The target was a bacterial transcriptional regulator of the BlaI/MecI/CopY family: MKELTKGEEQVMQVIWNIGQGFANEIIAAFPEPKPAYNTVLTVIKILENKGFVTHETFCRANRYSAIISKEEYSQRYLGSVVERYFNNSYLDLVSSFAKKENFSIEELESLKKVIDEAIENEKK

The starting binder was a 118-residue nanobody: EVQLVESGGGLVQPGGSLRLSCTASGMFFRIIAMGWYRQAPGNQRELAATISFLGRKVYADSVKGRFTISRDKNTVYLQMNSLKPEDTAVYYCHLIDDVSDPDAEHYWGQGTQVTVSS

The predicted pose of the binder on its target:
């Protein structure tokens, strides 16, 4: 999965949030200040070429939808990081941050809940 | 080089059904998505349906509830029910391959004709 630039990710975050939209709807969903129309169209074209976005054409405009969900992007991108820097071990990743006190006790307890739920789902 | 082989097109009466299939062969790294786009005479090629590598499905509004996309490994299917004359088009298989270059690689099939007519 291609890594998104900051600008590309900003547009994708908006598209993921609204589900789908015409360029003007995507712009409207940005926080202030709003990006220029031609800037958004240029970034959307890049996102289409990278395989993140598709469109459906109506009369006078394109309505854009994400091909790849935020979850799918996150899983593939994180997998690349784990592969390159943590020897393909998600355990090594989590252990590294846990050992360096990157998590509060509350965060560790929340993570434990998520892990317990995942284990229970695997037993099903 | 990736090759896409489509099948299942043809002539059908309104209300009928067709099932398109497309099999990818050749050297590809990692499929991001496979899907179907269609082009009626005088129109631009437009989305019909696409399915991502984790199974997320996107449909054009004009086909929702009538078409179902599915994928089994390197083969994508489009079940087309309740066909209308407006569905008449050449249907192109589409594959997005996740390569190391800045952009993904987009592959297209030769197209298969679907004609819905009395």
């Amino acid at each position: 999965m291609k890594e998104l630039t900051k600008g590309e990710e900003q547009v994708m975050q908006v598209i993921w949030n609204i589900g789908q939209g015409f360029a003007n709807e995507i712009i409207a969903a940005f926080p202030e200040p709003k990006p220029a129309y031609n800037t958004v169209l240029t970034v959307i074209k890049i996102l289409e070429n990278k395989g993140f976005v598709t469109h459906e054409t109506f009369c006078r405009a394109n309505r854009y939808s994400a091909i790849i969900s935020k979850e799918e992007y996150s899983q593939r991108y994180l997998g690349s990081v784990v592969e390159r820097y943590f020897n393909n071990s998600y355990l090594d990743l989590v252990s590294s941050f846990a050992k360096k006190e990157n998590f509060s006790i509350e965060e560790l307890e929340s993570l434990k809940k998520v892990i317990d739920e995942a284990i229970e789902n695997e037993k099903k | 080089e990736v090759q896409l082989v489509e099948s299942g097109g043809g002539l059908v009466q309104p209300g009928g059904s067709l099932r398109l299939s497309c099999t990818a062969s050749g050297m590809f790294f990692r499929i991001i998505a496979m899907g179907w786009y269609r082009q009626a005479p005088g129109n631009q090629r437009e989305l019909a349906a696409t399915i991502s590598f984790l199974g997320r499905k996107v449909y054009a509004d004009s086909v929702k509830g009538r078409f179902t996309i599915s994928r089994d490994k390197n083969t994508v299917y489009l079940q087309m029910n309740s066909l209308k004359p407006e569905d008449t088009a050449v249907y192109y298989c589409h594959l997005i391959d996740d390569v190391s270059d800045p952009d993904a690689e987009h592959y297209w099939g030769q197209g298969t004709q679907v004609t819905v007519s009395s």

The site spanned the target's N-terminal Met1 and Lys2, its Asn49 to Gly51 segment, a strand surface including Thr54 and Ala66, and a loop from Ile67 to Ser69 leading into the helix bearing Glu72 and Arg76. Residues are numbered sequentially along each chain, without an antibody numbering scheme. All structures and mutation effects were computed predictions rather than measurements.

The first design changed the binder's isoleucine 31 to tyrosine, alanine 33 to leucine and aspartate 98 to glutamate, and its predicted affinity declined sharply. In CDR3, Asp98 had hydrogen-bonded to the backbone of target Met1 and formed a salt bridge with target Arg76, while the two CDR1 residues only grazed the site. The variant could not be placed reliably, and no single mutation could be blamed. The starting sequence remained the current lead.

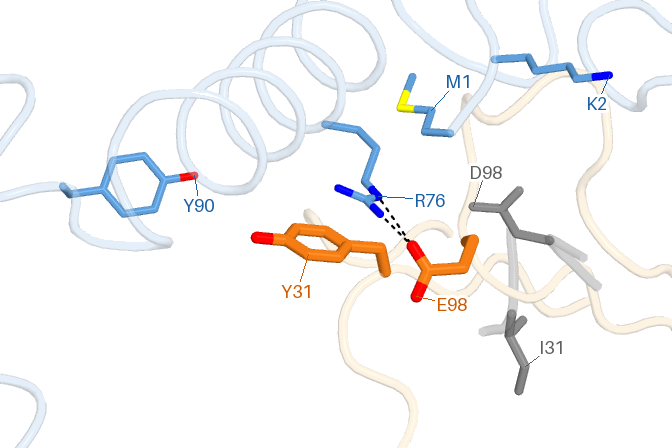
Aspartate 98 to glutamate and isoleucine 31 to tyrosine, with old side chains gray, new ones orange, and target Met1, Lys2, Arg76 and Tyr90 blue. Each close-up shows one of several predicted models, with close polar atoms joined by dashes; the text counts only contacts that most of the models share.

Mutating serine 52 to asparagine was predicted to be strongly unfavorable for binding. This CDR2 serine had hydrogen-bonded to target Glu72, and its replacement left no dependable binding mode. Asparagine can also donate hydrogen bonds, so its larger size or different geometry may have been the obstacle.

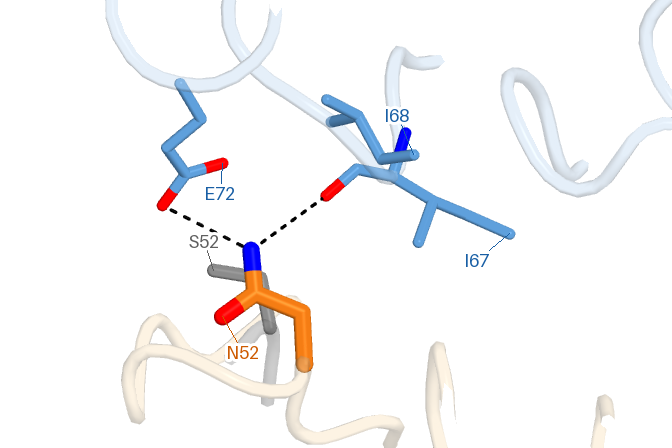
Serine 52 to asparagine, beside target Ile67, Ile68 and Glu72.

The model indicated that aspartate 101 to glycine strengthened the interface. The CDR3 aspartate had only brushed target Lys2, whereas glycine hydrogen-bonded to it through the main chain. Binder Asp98 gained a bond to that lysine's backbone and lost its salt bridge with target Arg76. Glycine's flexibility may have let the loop settle against the target's N-terminus. This design became the current lead.

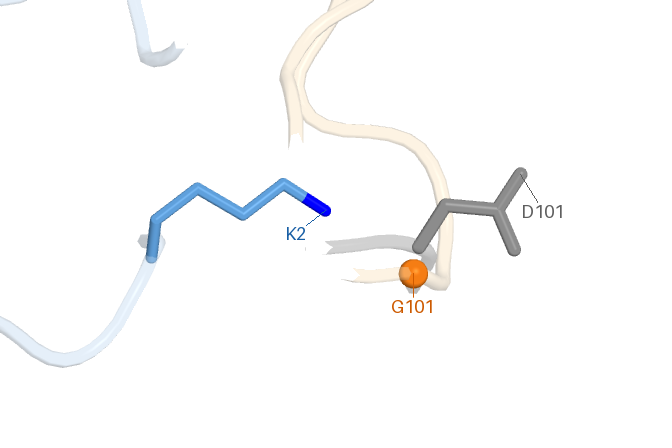
Aspartate 101 to glycine, beside target Lys2.

For the design combining alanine 33 to valine, arginine 56 to tryptophan and alanine 104 to glutamate, predicted affinity fell steeply. Binder Arg56 had bonded to the backbone of target Ala66 and rested on target Ser69. Binder Ala104 had shared a backbone hydrogen bond with target Asn49 and lain against target Lys50. Each replacement added bulk, but without a trustworthy pose, crowding remained a conjecture.

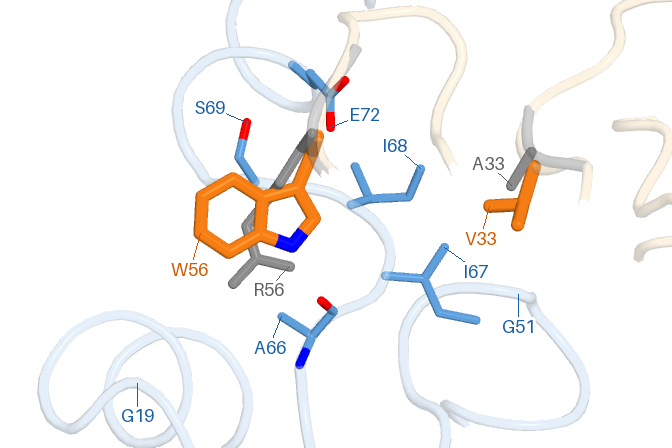
Arginine 56 to tryptophan and alanine 33 to valine, overlaid on the earlier pose near target Gly51, Ala66, Ile67 and Ser69.

Arginine 30 to serine with isoleucine 96 to aspartate had a strongly unfavorable computed effect. Binder Arg30 had lain against target Arg76 despite their like charges, and binder Ile96 had covered target Gly51. Burying a carboxylate in place of a hydrocarbon is usually costly, but the complex was uncertain and either mutation could have been responsible.

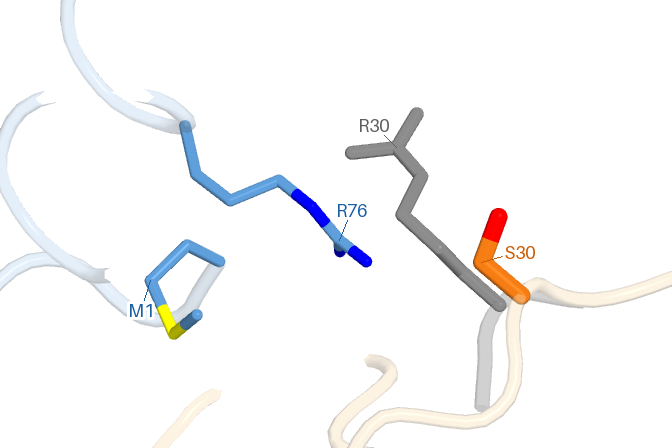
Arginine 30 to serine, overlaid on the earlier pose near target Met1 and Arg76.

In the model, phenylalanine 53 to tyrosine, leucine 54 to threonine and tyrosine 59 to leucine together left the interface about as strong as before. Within CDR2, Tyr53 kept contact with target Met1 and Glu72 but lost target Ile68 and Arg76. Thr54, like the leucine, both touched and hydrogen-bonded to target Glu72, while position 59 gave up a marginal contact with target Glu56. The current lead was retained.

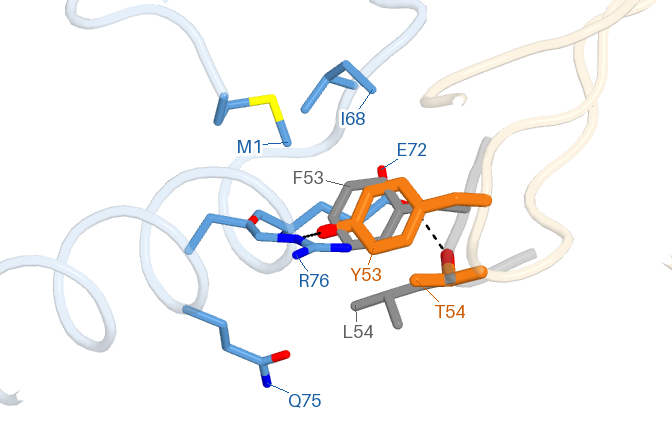
Phenylalanine 53 to tyrosine and leucine 54 to threonine, with target Met1, Ile68, Glu72, Gln75 and Arg76.

With phenylalanine 53 to leucine and valine 58 to serine, expected affinity dropped markedly. The binder's Phe53 ring had contacted target Met1, Ile68, Glu72 and Arg76, whereas its Val58 only skimmed target Ser65 and Ala66. Loss of the broad aromatic surface was a plausible cause, although it was not tested alone and no reliable pose emerged.

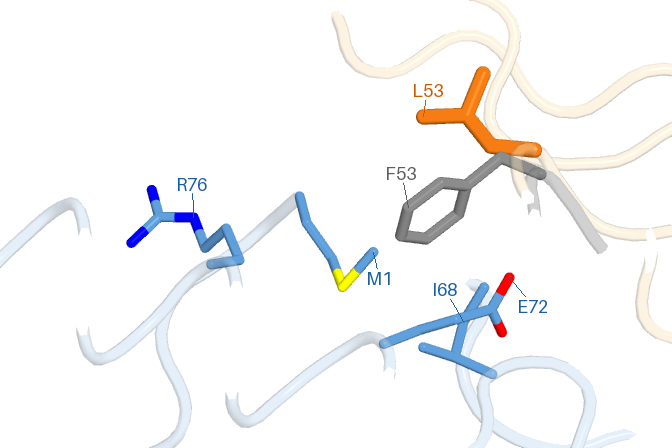
Phenylalanine 53 to leucine, among target Met1, Ile68, Glu72 and Arg76.

Isoleucine 31 to leucine, arginine 56 to asparagine and serine 100 to glycine were jointly predicted to favor binding. Binder Asn56 preserved the arginine's contacts with target Ala66 and Ser69 and added a hydrogen bond to the backbone of target Ile67. A short amide suits exposed backbone, which may explain the gain, though the mutations were not separated. Binder positions 31 and 100 made little contact, and Phe53 lost much of its packing. All three mutations entered the current lead.

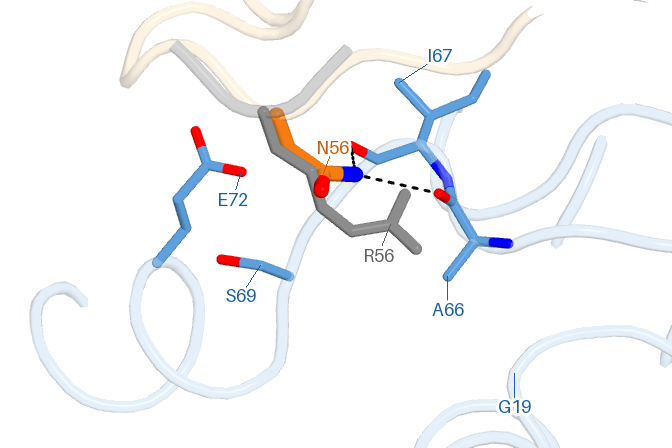
Arginine 56 to asparagine, near target Ala66, Ile67 and Ser69.

According to the model, arginine 30 to glutamine greatly weakened the interface. Glutamine did not maintain the arginine's contact with target Arg76. Elsewhere, binder Ile32 left target Ile68, and binder Asp98 and Ala104 lost their bonds to the backbones of target Met1 and Asn49, respectively. New contacts, including binder Leu31 against target Arg76, evidently did not compensate.

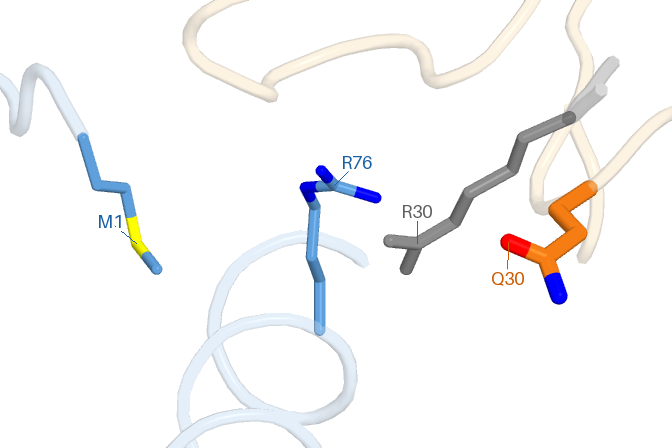
Arginine 30 to glutamine, with target Met1 and Arg76.

For the arginine 30 to tyrosine design, predicted affinity also declined sharply. The ring found no stable partner, and the same contacts disappeared. Arginine side chains can stack despite their charge, and such a pairing may have helped orient the binder in a way that neither an amide nor a phenol reproduced.

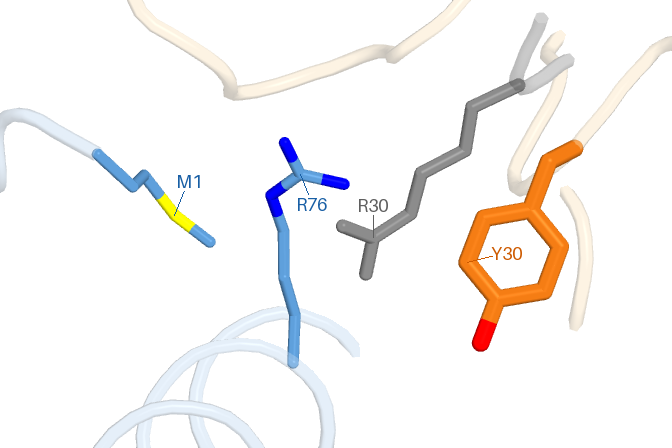
Arginine 30 to tyrosine, with target Met1 and Arg76.

The computed effect of glycine 55 to tyrosine was highly unfavorable. This CDR2 glycine had scarcely met target Glu72, and the variant had no dependable pose, so contacts did not explain the loss. The loop may have required a backbone conformation that glycine adopts most easily.

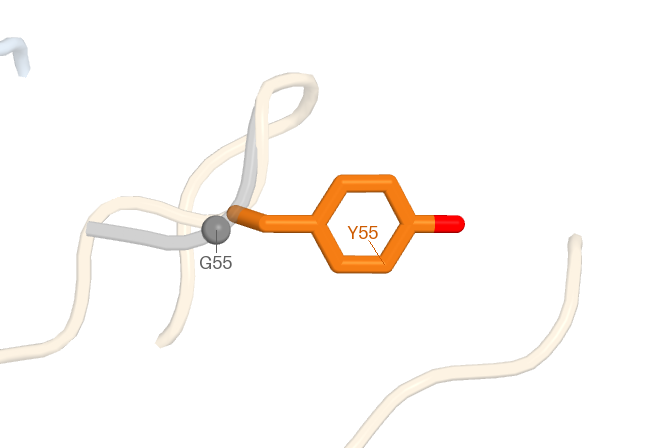
Glycine 55 to tyrosine, with no target residue near enough to be drawn.

The model suggested that leucine 54 to phenylalanine with glycine 101 to aspartate substantially weakened the interface. Binder Phe54 still rested on target Glu72, but the backbone hydrogen bond passed to binder Gly55, and the restored Asp101 only grazed target Lys2 and Lys50. Binder Arg30, Ile32 and Asp98 again lost contacts. Reversing the earlier gain at position 101 probably contributed, although its share was unknown.

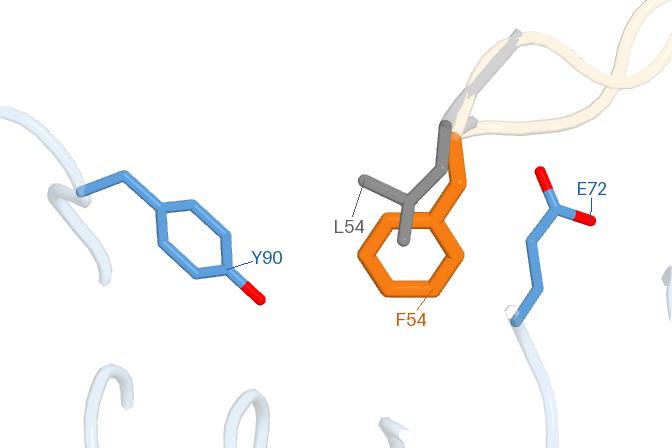
Leucine 54 to phenylalanine near target Glu72 and Tyr90, with the old binder overlaid on the new pose.

For glycine 100 to methionine, predicted affinity declined. The methionine reached target Phe52, Ile68, Tyr73 and Arg76 and formed a backbone hydrogen bond with target Lys50. However, binder Arg30 and Ile32 lost their hold on target Arg76 and Ile68, and binder Asp98 lost its bond to target Met1. The long side chain appeared to compete for surface the binder already used.

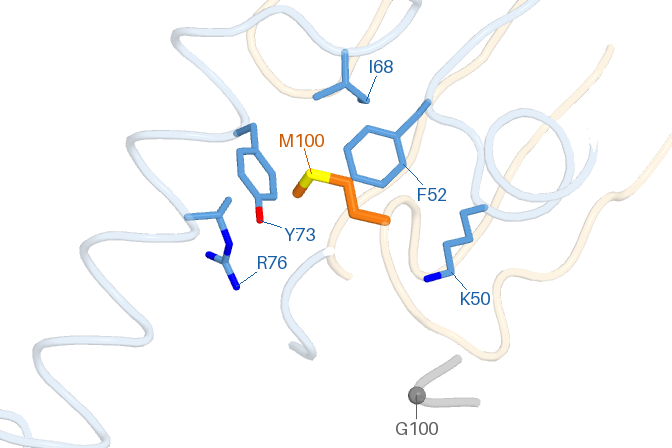
Glycine 100 to methionine among target Lys50, Phe52, Ile68, Tyr73 and Arg76, with the old binder overlaid on the new pose.

Phenylalanine 28 to isoleucine with proline 102 to aspartate was computed to be favorable for binding. Where the proline had lightly touched target Lys2 and Lys50, aspartate formed a salt bridge with the former. Binder position 28 had no persistent contact before or after, making charge pairing the likelier, though unisolated, explanation. This design became the current lead despite losing the contact between binder Arg30 and target Arg76.

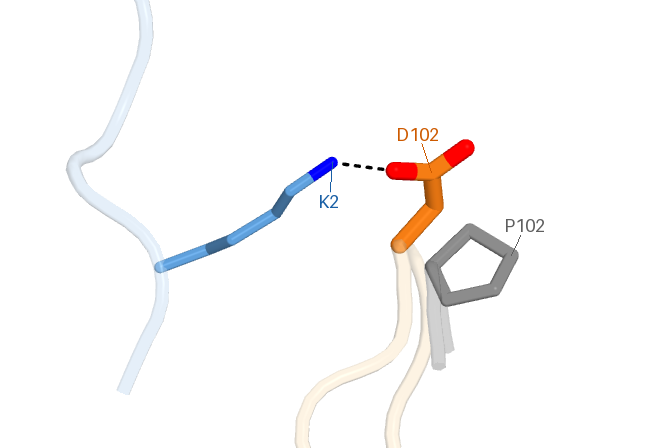
Proline 102 to aspartate, beside target Lys2.

In the model, phenylalanine 29 to histidine strengthened the interface. Neither residue steadily touched the target, so the effect was presumably indirect, perhaps through the shape of CDR1. Binder Arg30 returned to target Arg76 and binder Phe53 settled against target Ile68 and Glu72, while binder Ile32 left target Gly51. The mutation was kept.

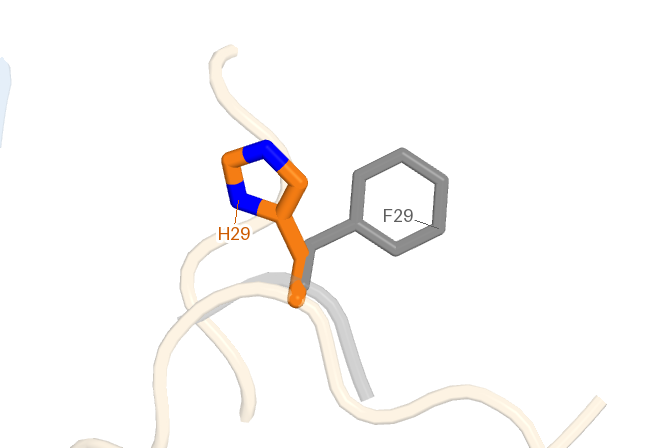
Phenylalanine 29 to histidine, with no target residue near enough to be drawn.

The best design thus carried Ile28, His29, Leu31, Asn56, Gly100, Gly101 and Asp102. Its interface was confidently modelled, and it was predicted to bind far better than the starting nanobody: EVQLVESGGGLVQPGGSLRLSCTASGMIHRLIAMGWYRQAPGNQRELAATISFLGNKVYADSVKGRFTISRDKNTVYLQMNSLKPEDTAVYYCHLIDDVGGDDAEHYWGQGTQVTVSS

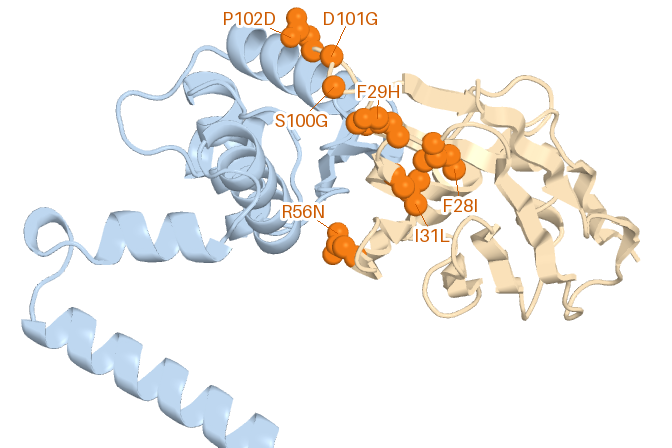
The final complex, with the target pale blue, the binder pale orange and the mutated side chains as orange spheres.

Against this target, the predictions favored compact polar groups in CDR2: Ser52 and the backbone of residue 54 bonding to target Glu72, and Asn56 bonding to the backbone of target Ala66 and Ile67. Around target Ile68 and Arg76, they favored arginine at binder position 30, supported by hydrophobic Ile32 and probably an aromatic ring at 53. In CDR3, they favored glycines at 100 and 101 followed by an acidic residue facing target Lys2, with Ile96, Asp98, Ala104 and His106 retained against target Met1 and Asn49 to Gly51. Framework Tyr37 and Asp61, never varied, supplied a hydrogen bond to target Thr54 and a salt bridge with target Arg63. The predictions argued against replacing binder Arg30, enlarging binder positions 52, 55 or 100, or gaining new contacts at the expense of the established packing of binder Ile32 on target Ile68.